# Editing a nanobody against a bacterial glycoside hydrolase

Our starting design was a 113-residue nanobody, set against helices and loops of a glycoside hydrolase family protein from Pseudomonadota. All the structures were computed, and every change in binding reflects how a structure prediction model rated that variant's interface, with nothing measured.

The target: MKPGAIHFGTTEGVKVGDKTTPVRALIRLRADAAEKEVALRRCFGDVKLYQREWDAFVGLAHNAGATSVCMNNERTGPSTIVQRLQANDHKGACEAILLYDRAGQVNKPQDRCSHPDNRTCRGVWTDRQRLRAMCLGEPMP

The starting nanobody: DVQLVESGGGLVQPGGSLRLSCAASESISGVLFIAWYRQGPGEQRELVAVILSAGIERYADSVKGRFTISRDNAKNMVYLLMSNLRPEDTAVYYCNRGKPFPWGQGTQVTVSS

The predicted pose of the binder on its target:
């Protein structure tokens, strides 16, 4: 496949005089989103999801990576989300989104994005609460 | 409800090989993961290997490089190929889909001279 797709917001590597249009940038962004979706469809198999549930898990994959949605932290087995979906526990799978409250090493409780004293990644925690609400079909916080 | 039945256990000498089978009562093409566990004498049941619907395989450190998990969706089978067996691999082996699914009877593997 030919390289050279034009990126919306591309920085280095764009030639002087080249123009990125919103249509071409959106096409590339859509292709990248499809890769996350393909990865999730593989690990979610034939599980039937409401659109809101699917959208929430795709959103989580964009923020935390598809591998972290599919595998546990140690990468030794399935994630809590996958385990709960296998048990047909969709509400519990949605709640498990809140487990994704790290932006790096957690050496102290305050390193968790969910901790009230955290000052570095509270936006991650806010995003997880939004995704959980979307997943459950609840009003956005 | 997918039922899983273990078989293929037996007595084997150290360094030997054995293939365990996990026969599913229904199609496993839609099953998100299936794992092998083992329980040795006086020990708790421990995870040995897992295979996910995407074909991703993961192994406990104690068996890496010696055991291989695989699945055959056409035959509704999951396998555990055990190589270079050691006496500490002696255990009842189970395949399972994780909580809350019931455990089968397992299959005994005994590694002894």
């Amino acid at each position: 496949m030919k390289p050279g797709a034009i990126h919306f917001g591309t920085t280095e590597g764009v030639k002087v005089g080249d123009k990125t249009t919103p249509v071409r940038a959106l096409i590339r962004l859509r292709a990248d989103a499809a890769e996350k979706e393909v990865a999730l469809r593989r690990c979610f198999g034939d599980v039937k999801l409401y659109q809101r549930e699917w959208d929430a898990f795709v959103g989580l994959a964009h923020n935390a990576g598809a591998t972290s949605v599919c595998m546990n932290n140690e990468r030794t087995g399935p994630s809590t989300i996958v385990q709960r979906l296998q048990a047909n526990d969709h509400k519990g799978a949605c709640e498990a989104i809140l487990l994704y409250d790290r932006a790096g090493q957690v050496n102290k409780p305050q390193d968790r994005c969910s901790h009230p004293d955290n000052r570095t990644c509270r936006g991650v925690w806010t995003d997880r609460q939004r995704l959980r609400a979307m997943c459950l079909g609840e009003p956005m916080p | 409800d997918v039922q899983l039945v273990e078989s293929g256990g037996g007595l084997v000498q150290p360094g030997g090989s054995l293939r365990l089978s996990c026969a599913a009562s229904e199609s496993i093409s839609g099953v998100l993961f299936i794992a092998w566990y083992r329980q040795g004498p006086g020990e708790q049941r421990e995870l040995v290997a897992v295979i996910l619907s995407a074909g991703i395989e993961r192994y406990a450190d104690s068996v890496k490089g010696r055991f291989t998990i695989s699945r055959d969706n056409a035959k509704n089978m999951v396998y555990l190929l055990m190589s270079n067996l050691r006496p500490e691999d002696t255990a009842v082996y189970y395949c399972n889909r994780g909580k809350p699914f019931p455990w089968g009877q397992g299959t005994q593997v005994t590694v002894s001279s």

Numbering runs sequentially along each chain, without an antibody scheme. In the binder's CDR1, L32 lay against target F44, V47, V82, L85 and Q86, and F33 against target P78, V82, Q83 and Q86. CDR2 reached target R42, M71, R75 and T76, while CDR3 rested on target Q86 and A87.

Each step edited the binder and was compared with the best design so far, the reference.

## Step 1: L52Y + R97N

L52 in CDR2 only grazed target C70 and M71, while R97 in CDR3 leaned on target Q86 and made a backbone hydrogen bond to it. Predicted binding became far weaker, and the model found no convincing pose. The tyrosine may have been too bulky, or the arginine may have been missed, but the pair could not be separated.

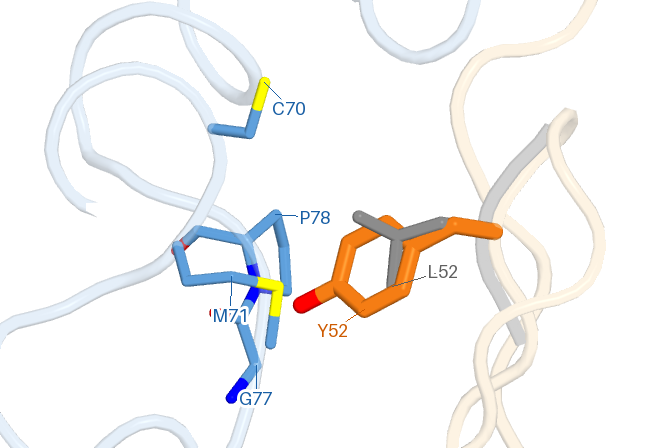
L52Y, laid onto the earlier pose by target C70, M71, G77 and P78, with the old side chain gray, the new one orange and the target blue. Only one of the repeated predictions is pictured each time, with dashes for its possible hydrogen bonds; only those that persist from model to model count as bonds in the text.

## Step 2: S53W

S53 in CDR2 hydrogen-bonded to the backbone of target R42. With tryptophan there, predicted binding was much weaker, and no reliable placement emerged. A large, rigid ring probably could not fit so close to the target's main chain.

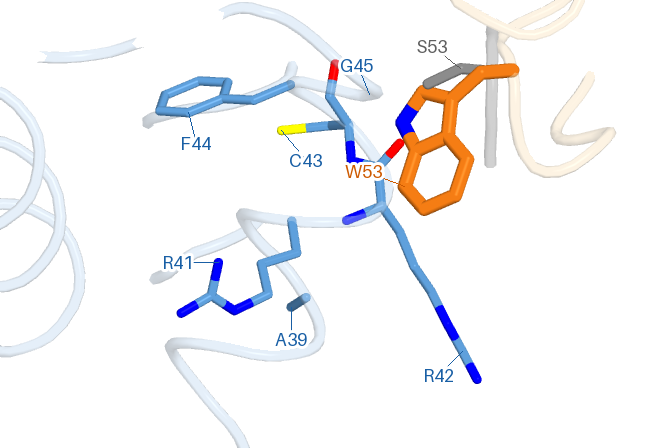
S53W, overlaid on the earlier pose beside target A39 and R41 through G45.

## Step 3: F33Y

This edit added a hydroxyl to the CDR1 ring that lay on target P78, V82, Q83 and Q86. Predicted binding fell sharply, leaving the pose uncertain. The hydroxyl may have lacked room or a polar partner on this partly nonpolar surface.

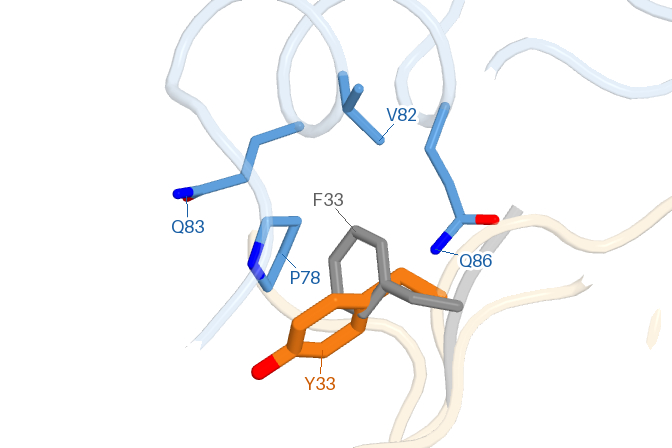
F33Y, set onto the earlier pose with target P78, V82, Q83 and Q86.

## Step 4: V31T

V31 in CDR1 just brushed target Q86, and threonine has nearly the same shape. The result was far weaker predicted binding, without a trustworthy pose. So slight a contact does not explain the loss.

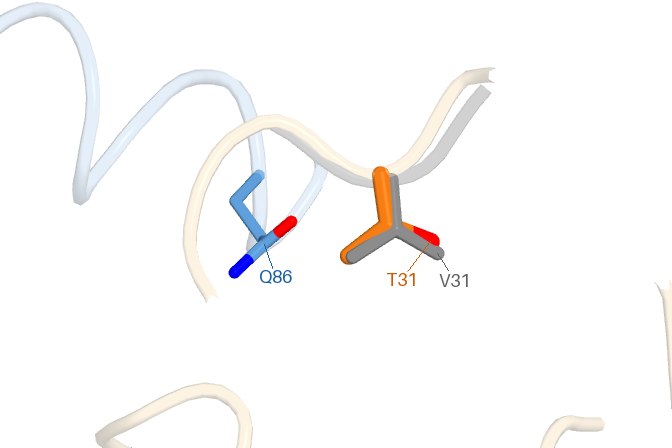
V31T, laid onto the earlier pose next to target Q86.

## Step 5: L32F

Binder L32 sat among target F44, V47, V82 and L85, and its backbone bonded to target Q86. Phenylalanine made predicted binding much weaker, and the model could not place the binder with confidence. Since the side chain stayed hydrophobic, its size and shape were the likely problem.

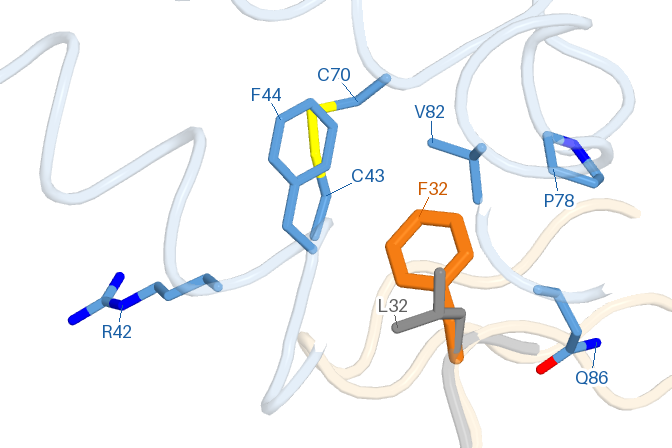
L32F, overlaid on the earlier pose among target R42, C43, F44, C70, P78, V82 and Q86.

## Step 6: L32P + S53D

This step changed that same leucine along with the serine bonded to target R42. Predicted binding dropped steeply, and no dependable pose remained. Proline constrains the backbone and removes its amide hydrogen, while aspartate brings a charge near the target's main chain, so either could have been responsible.

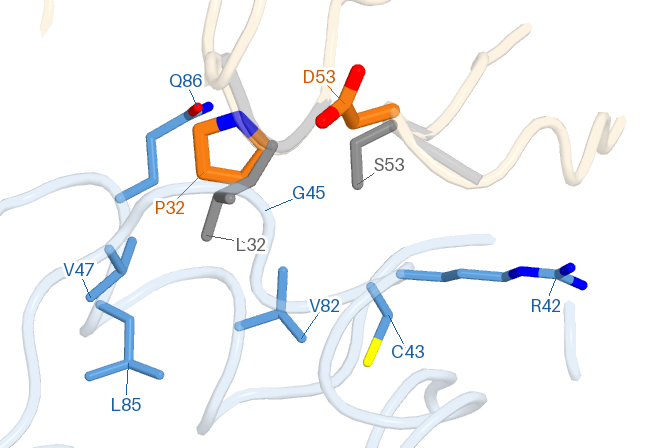
L32P + S53D, set onto the earlier pose with target R42, C43, G45, V47, V82, L85 and Q86.

## Step 7: A54G

A54 in CDR2 rested against target R42. Removing its methyl group strengthened predicted binding, and the variant became the reference.

G54 now formed a backbone-to-backbone hydrogen bond with target R42. Binder I56 gained packing on target R42 and C43, and framework L47 reached target T76. Binder S53 gave up its bond to target R42, and binder R58 left target T76. Glycine's small size and flexibility probably let the loop settle closer.

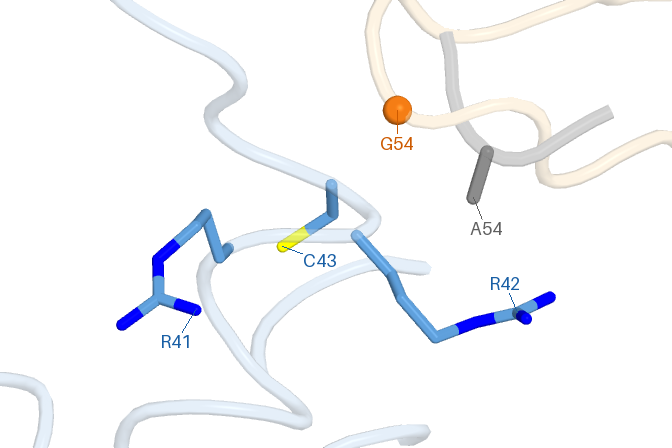
A54G beside target R41, R42 and C43.

## Step 8: L32Q + K99Y

Binder L32 still occupied its hydrophobic patch around target F44 and V82, while K99 in CDR3 had only a glancing contact with target A87. Predicted binding was far weaker, with no credible pose. A polar amide in that patch seems the likelier cause, though the tyrosine was never tried alone.

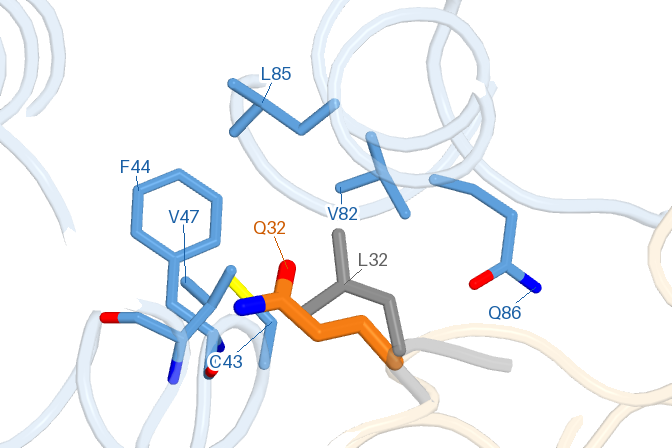
L32Q, laid onto the earlier pose among target C43, F44, V47, V82, L85 and Q86.

## Step 9: S53D

In the reference, binder S53 now hydrogen-bonded to the backbone of target G45. Aspartate alone left predicted binding much weaker and the placement unresolved. Its carboxylate cannot donate a hydrogen bond as serine can, and nearby target D46 may have repelled it.

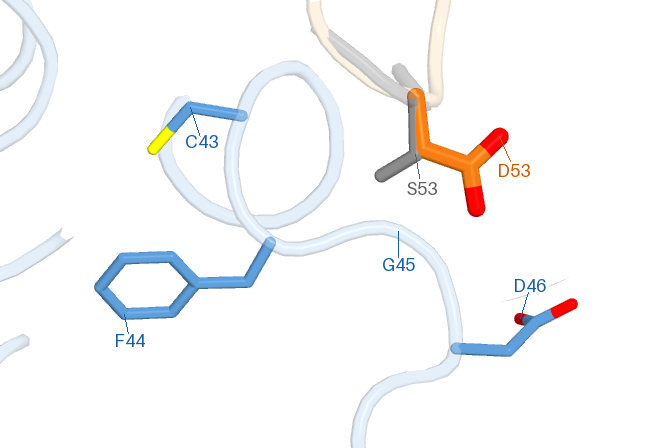
S53D, overlaid on the earlier pose by target C43, F44, G45 and D46.

## Step 10: F101D

F101 in CDR3 covered target Q86 and A87. Replacing it with aspartate weakened predicted binding greatly.

D101 kept no consistent contact with the target. Binder F33 left target V82, Q83 and Q86 for G77, while binder Y37 and S53 bonded to the backbones of target T76 and C43, respectively. The ring had probably helped hold the binder against this helix, and a small charged group could not take over.

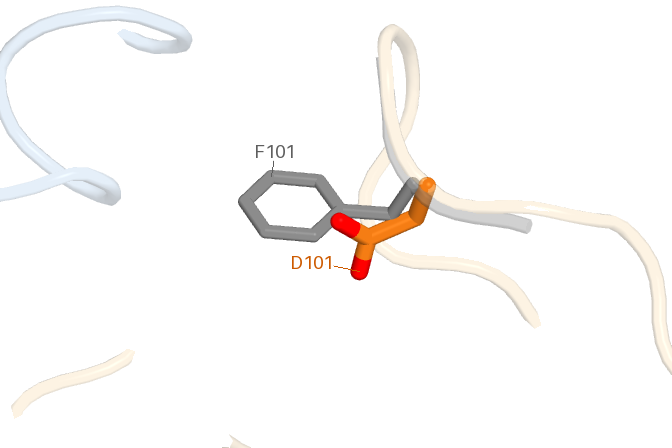
F101D, with the old binder laid onto the new pose and no target residue near enough to draw.

## Step 11: L32F + Y59G

Phenylalanine again replaced the leucine lying on target F44 and V82, and glycine replaced Y59 in CDR2, whose backbone bonded to target T76. Predicted binding came out far weaker, and the pose was unreliable. L32F had done as much alone on the starting design, so we learned little about the glycine.

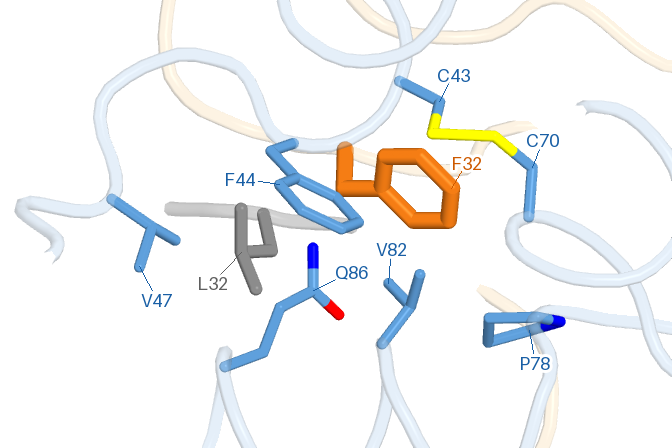
L32F among target C43, F44, V47, C70, P78, V82 and Q86.

## Step 12: G54L + I56A

In CDR2, G54 shared a backbone bond with target R42, and I56 lay across target R42, C43, C70 and M71. A large loss of predicted binding followed, with no convincing pose. Leucine may have crowded the spot where glycine had outdone alanine, and shortening the isoleucine may have cost packing.

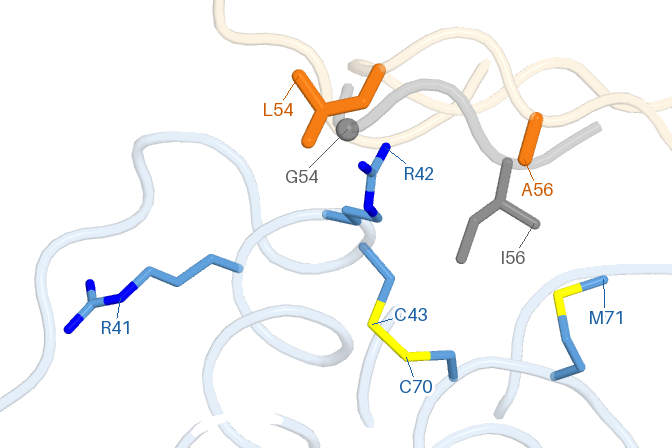
G54L + I56A near target R41, R42, C43, C70 and M71.

## Step 13: L52M + R58N

By now binder L52 rested on target C43 and M71, and binder R58 touched target M71. The pair gave stronger predicted binding and joined A54G in the reference.

M52 kept the leucine's partners and added target C70 and V82, while N58 stayed on target M71. Binder V50 gained target M71 as binder I56 lost it, and binder F33 let go of target Q83. Flexible methionine plausibly suited this sulfur-rich, nonpolar surface, although the asparagine may have contributed too.

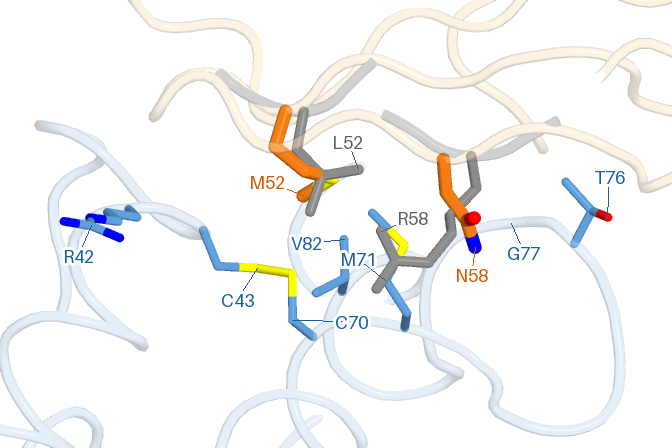
L52M + R58N with target R42, C43, C70, M71, T76, G77 and V82.

## Step 14: L32S

Binder L32 was nestled against target F44, V47, V82 and L85. With serine, predicted binding was weaker.

S32 touched target F44 and Q86, kept its backbone bond to Q86 and added a hydrogen bond to the backbone of F44, but it no longer reached target V47, V82 or L85. Binder G30 gained a backbone bond with target D46, while binder L47 left target T76 and G77. The new hydrogen bonds apparently did not make up for the lost hydrophobic packing.

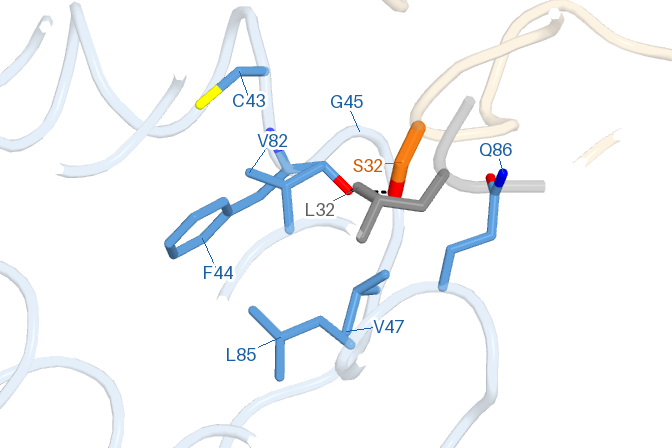
L32S among target C43, F44, G45, V47, V82, L85 and Q86.

## Step 15: F33L + G55E

Binder F33 lay on target P78, V82 and Q86, and G55 in CDR2 made a backbone bond with target R42. Predicted binding weakened sharply, and no pose could be trusted. Glutamate may have disturbed a turn that relied on glycine, but the leucine could not be ruled out.

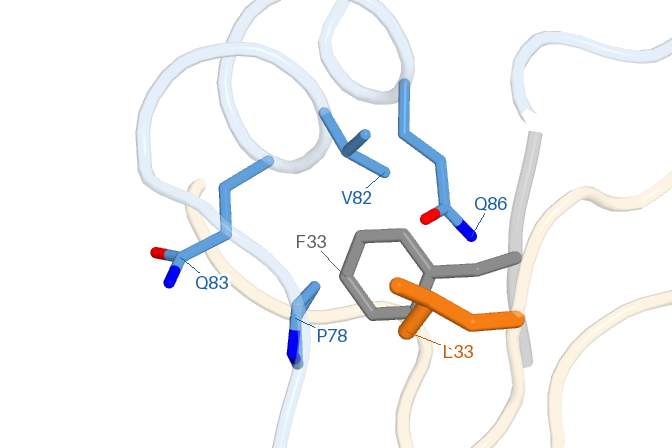
F33L by target P78, V82, Q83 and Q86.

## Step 16: S53N + I56M

Binder S53 was now bonded to the backbone of target F44, and binder I56 touched target R42 and C43. Predicted binding grew stronger, and both edits were carried into the reference.

N53 lay along target F44, G45 and V47 and hydrogen-bonded to the backbone of target D46. M56 added target C70 and M71, plus a backbone bond with target R42. Binder G54 gained a backbone bond with target C43, and binder V50 reached target G77.

Asparagine resembles aspartate in size but is neutral and can donate hydrogen bonds, which may explain their different fates here. Methionine's longer reach probably helped as well, though neither edit was tested alone.

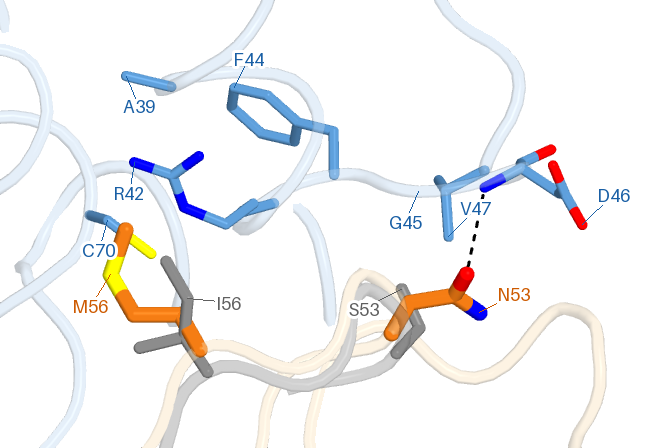
S53N + I56M with target A39, R42, F44, G45, D46, V47 and C70.

## Step 17: F33S + Y59R

Binder F33 still covered target P78, V82 and Q86, with a backbone bond to Q86, and the backbone of binder Y59 bonded to target T76. Predicted binding was essentially unchanged, so the reference stayed.

Both backbone bonds survived. S33 lost the ring's packing, but binder M52 picked up target P78, binder M56 reached target T67, and binder N53 gained a backbone bond with target C43. These gains may have compensated. The ring was thus dispensable in this setting, suggesting that F33Y had suffered from what it added.

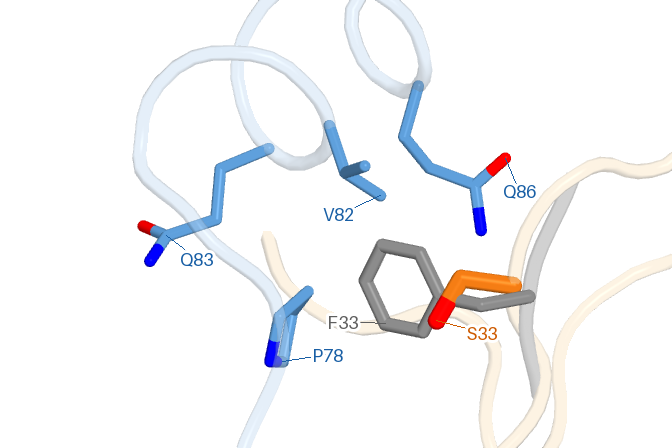
F33S beside target P78, V82, Q83 and Q86.

## The design that came out

The best design overall was the one from step 16, carrying L52M + S53N + A54G + I56M + R58N, all in CDR2. Its interface was modelled with confidence, and its predicted binding was far stronger than the starting design's.

Its sequence: DVQLVESGGGLVQPGGSLRLSCAASESISGVLFIAWYRQGPGEQRELVAVIMNGGMENYADSVKGRFTISRDNAKNMVYLLMSNLRPEDTAVYYCNRGKPFPWGQGTQVTVSS

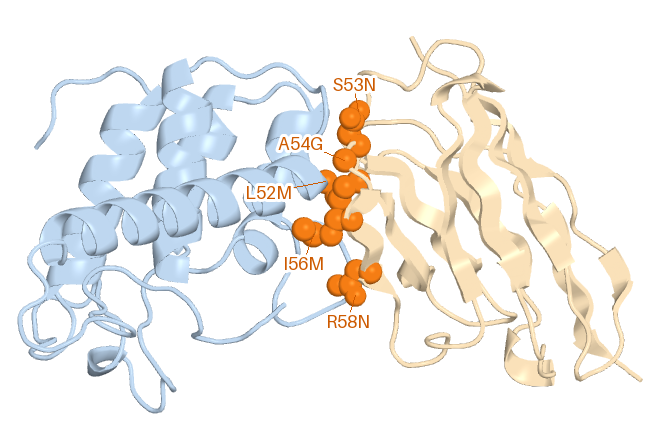
The final complex, with the target pale blue, the binder pale orange and the side chains that differ from the start as orange spheres.

## What this target wants

The predictions favored leucine at binder position 32, against target F44, V47, V82 and L85, and every variant with a larger, smaller or polar replacement fared worse. They also favored keeping binder F101 on target Q86, a residue further held by backbone bonds from binder positions 32, 33 and 97. Binder position 33 accepted phenylalanine or, in one paired edit, serine.

In CDR2, the predictions favored a loop lying close along target R42 through V47, with glycine at 54, the glycine at 55 retained, and a modest, neutral hydrogen-bond donor at 53. Methionines at binder positions 52 and 56 suited target C43, C70 and M71, though each arrived with a second edit. The backbones of binder Y59 and A60 held target T76.

The edits to avoid, by these predictions, were aspartate at binder position 53 or 101, tryptophan at 53, phenylalanine at 32, tyrosine at 33 and, for unclear reasons, threonine at 31.